The target was a sigma factor from Nitriliruptor.

Target sequence: MSRQEDRNDELLIAVGAGDHQALTILYGHVAGIVYANILRALHDGSRADTVTEEAFFEVWRRASRFDPSRTPAVIWILDLAHQLAAEHNRYDDARAAARPQGPGGGPQEPDDGPKEPGDGRRTTSASV

Starting binder: MAAIRLLLRVLKRRFERKGPPSAARYFFGPDDDDGFEKLKSFLRESGEDDVLEALEEFEEDPDEETFEAAREAISAAIDRLD

The two are predicted to dock like this:
């Protein structure tokens, strides 16, 4: 394992604990890799920027579920980003189809966002 | 730029693309473990008290008025950072 992979794992664990400075550092380390991958998938720089930002928002929300023994942090983040890119394609397709007729009725983002990244572990919601 | 700008921009898009019930479910629903509590702590530490208050009002009483107030607070915070 590279030293950068170890640092990214530690940063993501800290993000899961609510450390927003760790999120800033992790973003600086990884966002370029995420953007480049998503740009290749979407062929659209503006959409790749948006997906990259949304991926790190979901990282922040879900990082407490990250298990470094199963998946490196970079792969975990890329998995989220690719799922969001796929949702963006579906959202944009639905919006384009609805745009001529949709006063207030444009499509909405999915309620639950992308699936759990990494090993496919899903978190069952607490009943609170 | 700090992570607060990123989170606010995504938050704005979520509020623009979801209606009040969907936004409440996404942010405050039973599927959200500690994400909203971490968001509140982050907003507090970043000095975004107006956004924090608006989100807390929307959490307490999720209707069109509190939803719109949250959208406006988020947009204003982004404008201050730009």
């Amino acid at each position: 394992m590279s030293r950068q992979e170890d640092r990214n794992d530690e940063l993501l664990i800290a993000v899961g604990a609510g450390d927003h400075q760790a999120l800033t550092i992790l973003y600086g380390h990884v966002a370029g890799i995420v953007y480049a991958n998503i740009l290749r998938a979407l062929h659209d720089g503006s959409r790749a920027d948006t997906v990259t930002e949304e991926a790190f928002f979901e990282v922040w929300r879900r990082a407490s579920r990250f298990d470094p023994s199963r998946t490196p942090a970079v792969i975990w983040i890329l998995d989220l980003a690719h799922q969001l890119a796929a949702e963006h394609n579906r959202y944009d397709d639905a919006r384009a189809a609805a745009r001529p007729q949709g006063p207030g009725g444009g499509p909405q983002e999915p309620d639950d966002g992308p699936k759990e990244p990494g090993d496919g572990r899903r978190t069952t919601s607490a009943s609170v | 730029m700090a992570a607060i700008r990123l989170l606010l921009r995504v938050l704005k898009r979520r509020f623009e693309r979801k209606g009040p019930p969907s936004a409440a479910r996404y942010f405050f629903g039973p599927d959200d473990d500690d994400g909203f509590e971490k968001l509140k702590s982050f907003l507090r530490e970043s000095g975004e008290d107006d956004v924090l208050e608006a989100l807390e009002e929307f959490e307490e009483d999720p209707d069109e008025e509190t939803f719109e107030a949250a959208r406006e607070a988020i947009s204003a915070a982004i404008d201050r950072l730009d």

Nothing was measured in the laboratory: all structures and effects on binding below were computed predictions.

## Candidate 1

Four binder substitutions came together: A to L at position 2, L to K at 7, P to E at 30 and D to E at 31. The candidate ranked lower than the starting design. In the first helix, L7 had rested against the target's L23, F57 and W60, whereas K7 kept only W60, and the binder shifted. Positions 2 and 30 made no lasting contact, and position 31 kept its backbone hydrogen bond to target R65. A charge on a hydrophobic patch was a plausible cause, though it was not tested alone.

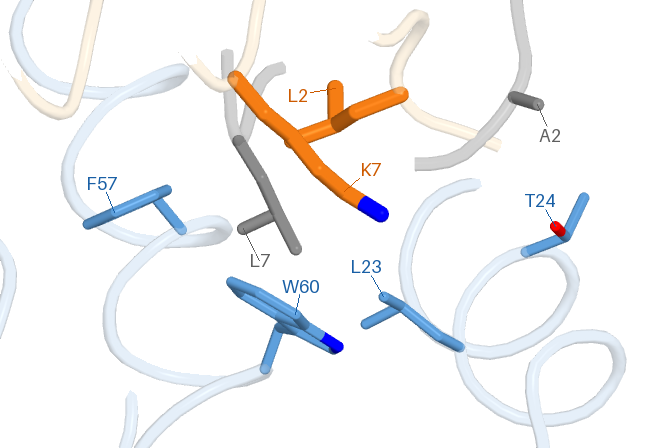
L to K at position 7 and A to L at 2, with target L23, T24, F57 and W60; old side chains are gray, new ones orange and target residues blue. Only one of the repeated predictions is pictured each time, with dashes for its possible hydrogen bonds; only those that persist from model to model count as bonds in the text.

## Candidate 2

A single loop substitution, D to Q at position 32, was predicted to be damaging. The salt bridge from D32 to target R61 became a hydrogen bond, and binder Y26 lost a hydrogen bond to the same arginine. In this setting, a neutral amide apparently held R61 less well than a carboxylate.

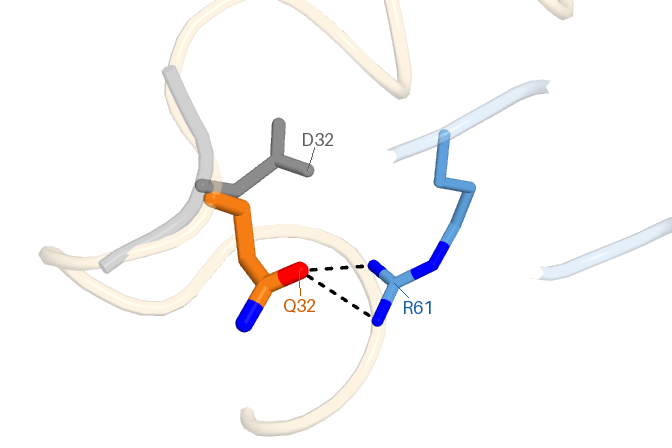
D to Q at position 32, with target R61.

## Candidate 3

With R to V at position 9, R to S at 13, K to M at 18 and P to L at 30, the binder was less likely to bind, by the model. Both arginines had formed salt bridges from the first helix to target E53, and R13 also to E54; their short replacements only grazed the target. M18 lost the lysine's hydrogen bond to the backbone of target P110, while L30 merely brushed R61. Removing several positive charges opposite acidic residues probably hurt, but no single substitution could be blamed.

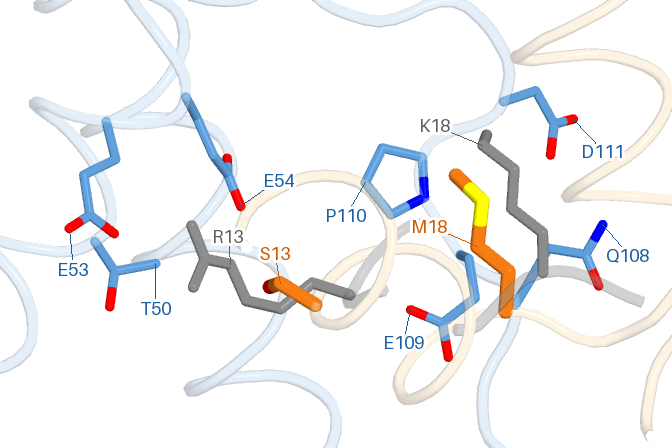
R to S at position 13 and K to M at 18, with target T50, E53, E54 and Q108 to D111.

## Candidate 4

F to L at position 42, in the third helix, ranked far higher and became the best design so far. Both side chains lay against target H20. With leucine, binder A3 also reached H20, and binder G35 and K38 gained hydrogen bonds to target W60 and the V15 backbone, respectively. The smaller side chain may have let this end of the binder settle more snugly, outweighing the salt bridges that binder R13 and R14 lost to the target's E54 and E58.

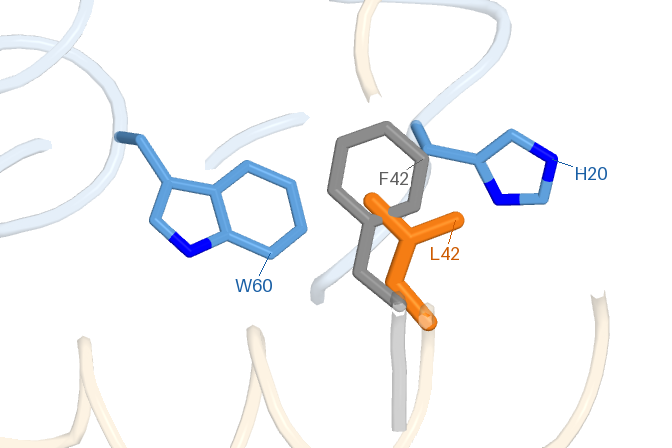
F to L at position 42, with target H20 and W60.

## Candidate 5

Changing L to W at position 39, in the same helix, gave what was expected to be a much weaker binder. L39 had only skimmed target W60. The tryptophan reached target F57, but binder F27 lost its contact there, and the links from binder D32 to R61 and G35 to W60 disappeared. The bulky ring seemed to win its place at its neighbours' expense.

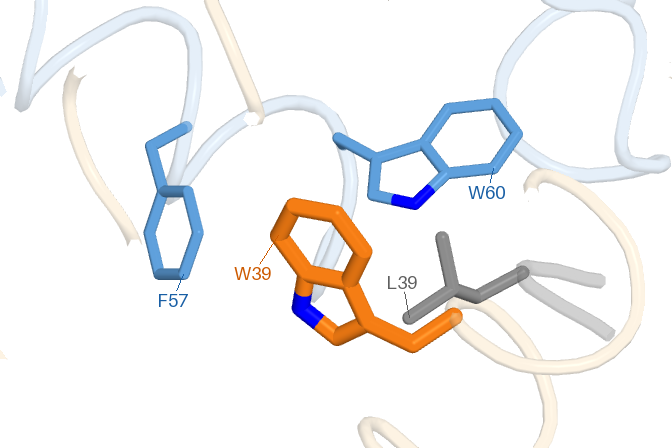
L to W at position 39, with target F57 and W60.

## Candidate 6

The candidate with D to E at position 34 ranked lower. Either acid hydrogen-bonded from the third helix to target S64. Some contacts formed around target W60 and H20, while binder L7 left target L23 and binder D33 lost its salt bridge to R65. The extra methylene may have nudged the helix, although these mixed changes gave no clear explanation.

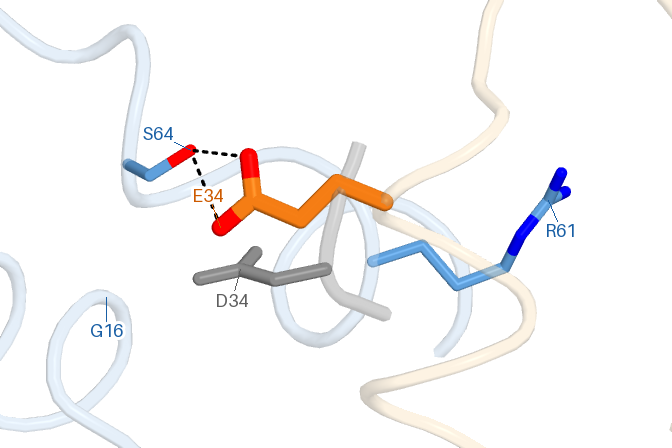
D to E at position 34, with target G16, R61 and S64.

## Candidate 7

The substitutions were A to T at position 2, Y to V at 26, G to L at 35 and L to W at 39. Together they were predicted to be damaging. Y26, in the second helix, had lain against target F57 and R61 and hydrogen-bonded to E58; valine made no lasting contact. The binder moved, with L35 and W39 now covering target F57 and W60, while position 2 stayed peripheral. The added hydrophobic bulk apparently did not make up for what was lost, though the tyrosine's share was not isolated.

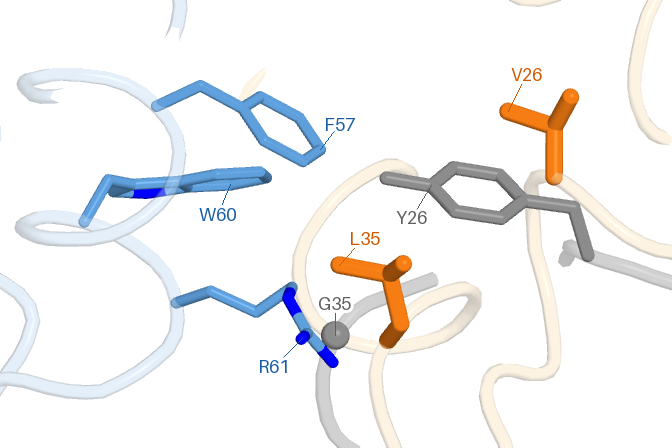
Y to V at position 26 and G to L at 35, with target F57, W60 and R61, the old binder overlaid on the new pose.

## Candidate 8

This candidate combined A to V at position 3, R to Y at 13, R to K at 25 and F to Y at 27, and it ranked far lower. A3 had nestled against target H20 and L23, and valine lost H20. Y13 could not keep the salt bridge to target E53. Position 25 stayed out of contact and position 27 still met target F57, but binder Y26 lost that ring. Binder R14 also came near target R61, a like charge. Crowding at position 3 and this repulsion were both possible contributors.

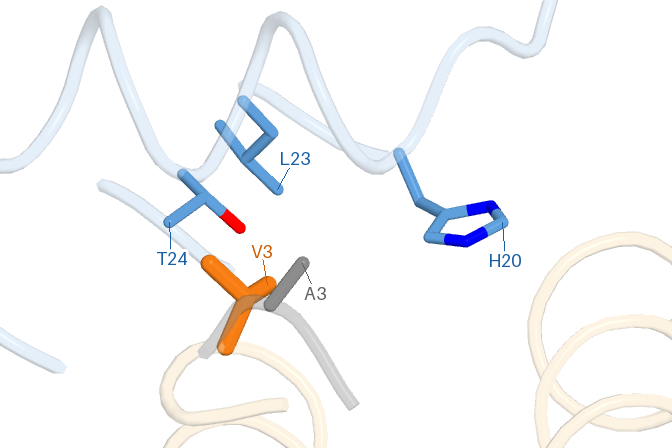
A to V at position 3, with target H20, L23 and T24.

## Candidate 9

K to R at position 38 was predicted to be tolerated, with no clear gain, so it was not kept. From the third helix, lysine had hydrogen-bonded to the backbone of target V15 and W60. Arginine, whose guanidinium group can donate in several directions, added the G16 backbone and leaned on R61. Binder L7, however, lost target L23 and W60, which may have cancelled the benefit.

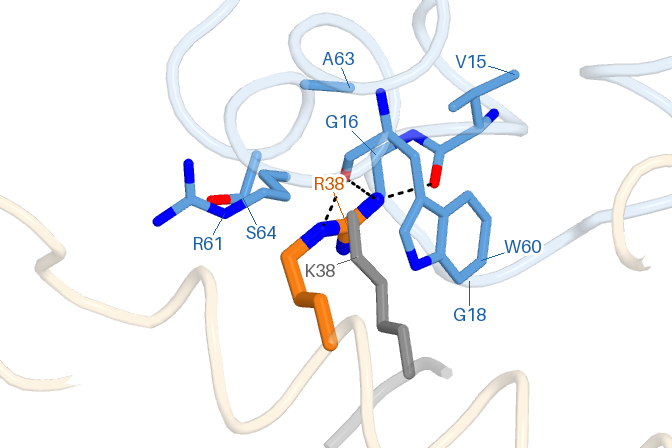
K to R at position 38, with target V15, G16, G18, W60, R61, A63 and S64.

## Candidate 10

L to P at position 6, K to P at 38, L to I at 39 and L to D at 42 left the binder far less likely to bind, by the model. No reliable pose emerged, so new contacts could not be read. L6 had sat against target Y27, E53 and F56, K38 against W60, and L42 against H20. Prolines tend to disrupt helices, and the aspartate put a charge where a nonpolar side chain had fitted; any of these could have contributed.

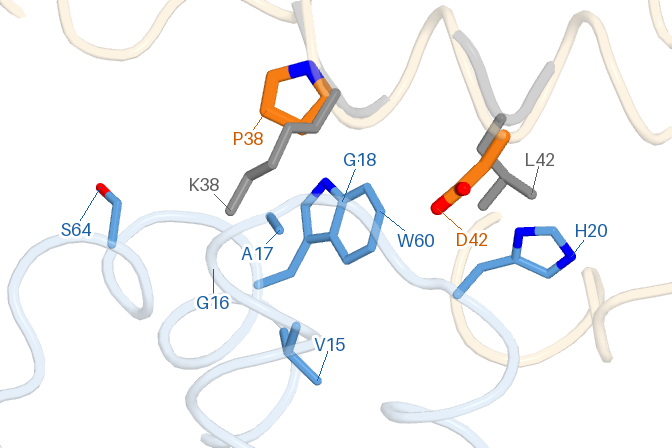
K to P at position 38 and L to D at 42, with target V15 to G18, H20, W60 and S64, the variant overlaid on the earlier design's pose.

## Candidate 11

Here R to K at position 14 joined F to L at 27, D to Q at 32 and K to R at 38. The set was predicted to be advantageous, and all four were carried forward in the new best design so far. R14 had made no stable contact, but K14 formed salt bridges with target E54 and E109. L27 withdrew from target F57, which binder L39 now reached. Q32 hydrogen-bonded to target R61, R38 again added the G16 backbone, and binder L42 gained W60.

Alone, the substitution at 32 had ranked lower and that at 38 about level. The gain therefore probably came from positions 14 or 27, or from the combination.

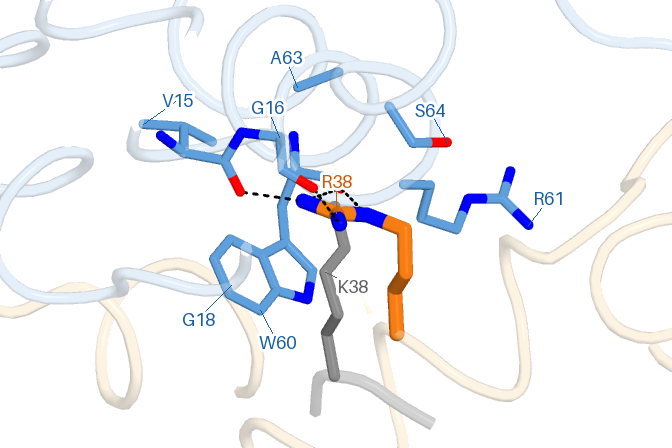
K to R at position 38, with target V15, G16, G18, W60, R61, A63 and S64.

## Candidate 12

The model expected a much weaker binder from L to Y at position 27, R to K at 38, L to M at 42 and E to D at 45. Y27 stayed at the fringe of target R61, and M42 kept H20 and W60. K38 retained hydrogen bonds to the target's V15 and G16 backbone but stopped leaning on R61, and the shorter D45 nearly lost H20. Binder D34 also let go of target S64. These modest losses did not fully explain so large a drop.

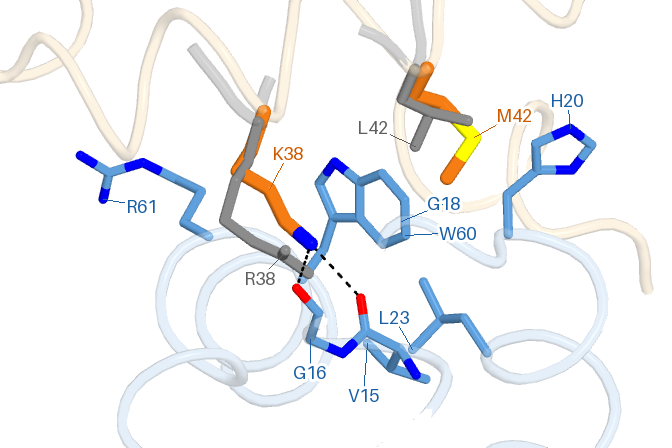
R to K at position 38 and L to M at 42, with target V15, G16, G18, H20, L23, W60 and R61.

## Candidate 13

R to K at position 17 left the ranking essentially unchanged and was not adopted. The arginine, in the first helix, had only brushed target H88 and E109, and lysine made no lasting contact. Such a marginal position probably had little to lose.

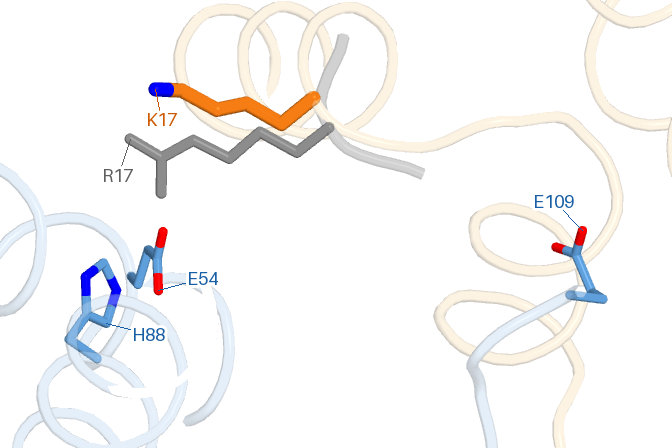
R to K at position 17, with target E54, H88 and E109.

## Candidate 14

A candidate bearing V to L at position 10, R to K at 13, Q to E at 32 and R to F at 38 ranked far lower. The model could not place it with confidence. V10 had fitted against target E53, E54 and F57, where leucine might have been too large, and phenylalanine could not supply R38's side-chain hydrogen bonds to the target backbone. The other two changes seemed chemically milder, but the causes remained unresolved.

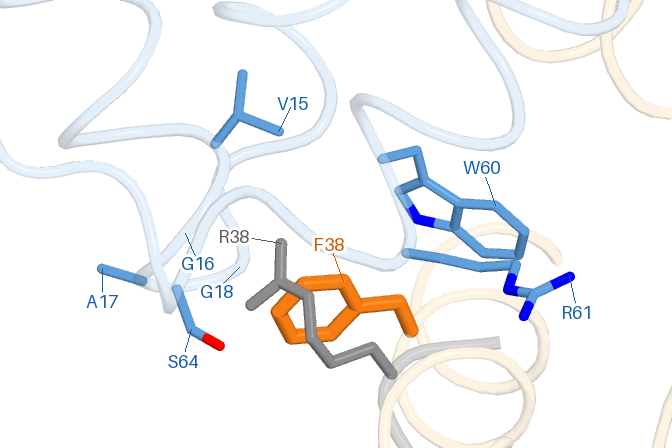
R to F at position 38, with target V15 to G18, W60, R61 and S64.

## Candidate 15

S to E at position 22, in the second helix, was predicted to be tolerated, without improving on the best design so far. Serine's hydrogen bond to target Q108 vanished and glutamate found no replacement. That bond to a target loop apparently contributed little.

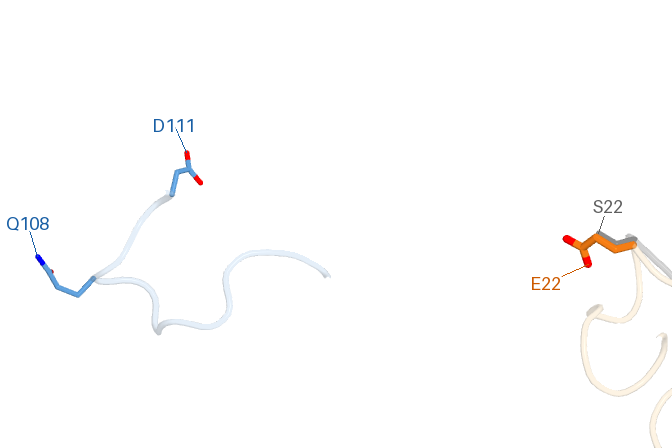
S to E at position 22, with target Q108 and D111.

## Candidate 16

With R to Q at position 13, the binder was about as likely to bind, by the model, and the arginine was retained. R13 had rested on target T50 and paired with E53, whereas glutamine only grazed T50 and E54. Binder R9 also paired with E53, perhaps making R13 dispensable. This cautioned against blaming the lost R13 salt bridges alone for candidates 3 and 8.

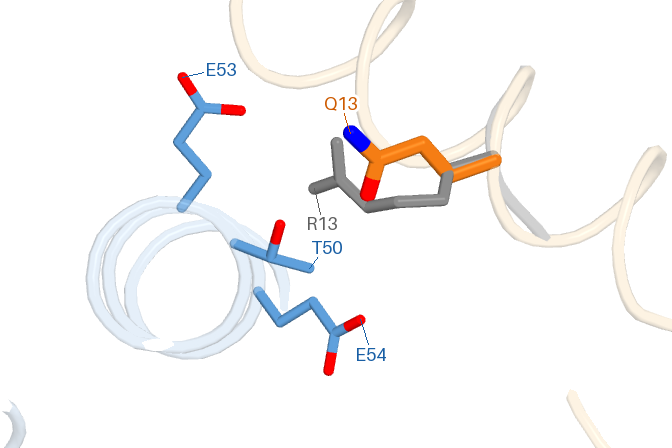
R to Q at position 13, with target T50, E53 and E54, the old binder overlaid on the new pose.

## Candidate 17

V to I at position 10, K to Q at 18, L to F at 27 and R to K at 38 were together predicted to be severely damaging. I10 kept valine's partners, but Q18 lost the hydrogen bonds to the backbone of target E109 and P110. F27 returned to target F57 while binder L11 left it, and K38 no longer bonded to the target's V15 and G16. Losing backbone anchors at two separate sites might have explained the drop, though neither loss was tested alone.

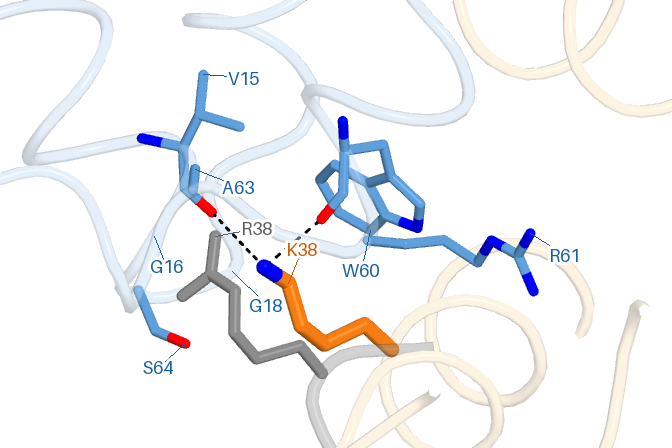
R to K at position 38, with target V15, G16, G18, W60, R61, A63 and S64.

## The best design and what the target favored

Candidate 11 was the best overall, ranking far above the start with a confidently predicted interface. It carried F to L at position 42, R to K at 14, F to L at 27, D to Q at 32 and K to R at 38.

Final binder: MAAIRLLLRVLKRKFERKGPPSAARYLFGPDQDDGFERLKSLLRESGEDDVLEALEEFEEDPDEETFEAAREAISAAIDRLD

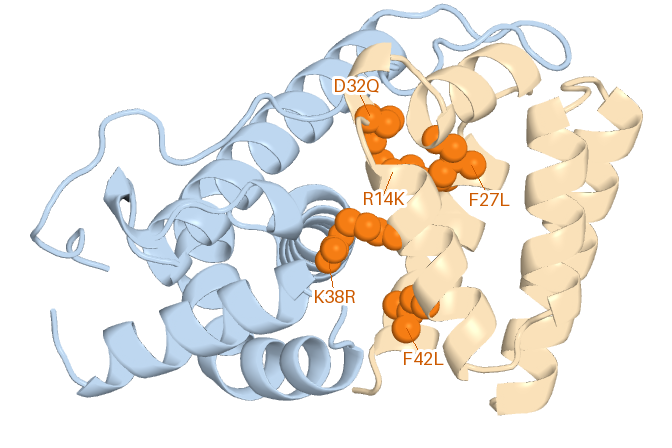
The whole final complex, with the target in pale blue, the binder in pale orange and side chains that differ from the start as orange spheres.

The predictions favored modestly sized nonpolar side chains over the target's H20, L23, Y27, F56, F57 and W60. The binder supplied these through A3, L6, L7, V10, L11, L39 and L42, with leucine in place of phenylalanine at 42 the only substitution to help on its own. Binder Y26 combined a ring against target F57 with hydrogen bonds to E58 and R61.

Around that core, the favored design set binder R9 and K14 against the target's acidic E53, E54 and E109, and the hydrogen-bond donors K18 and R38 against exposed target backbone. Aspartate was preferred to glutamate at binder position 34, facing target S64. Positions 13, 17 and 22 each tolerated a polar replacement, while the value of the choices at 32 and 38 seemed to depend on their companions.

The predictions argued against tryptophan at binder position 39 and, less directly because the substitutions came in groups, against charges at 7 or 42, prolines in the contacting helices, and removal of Y26 or the donors at 18 and 38.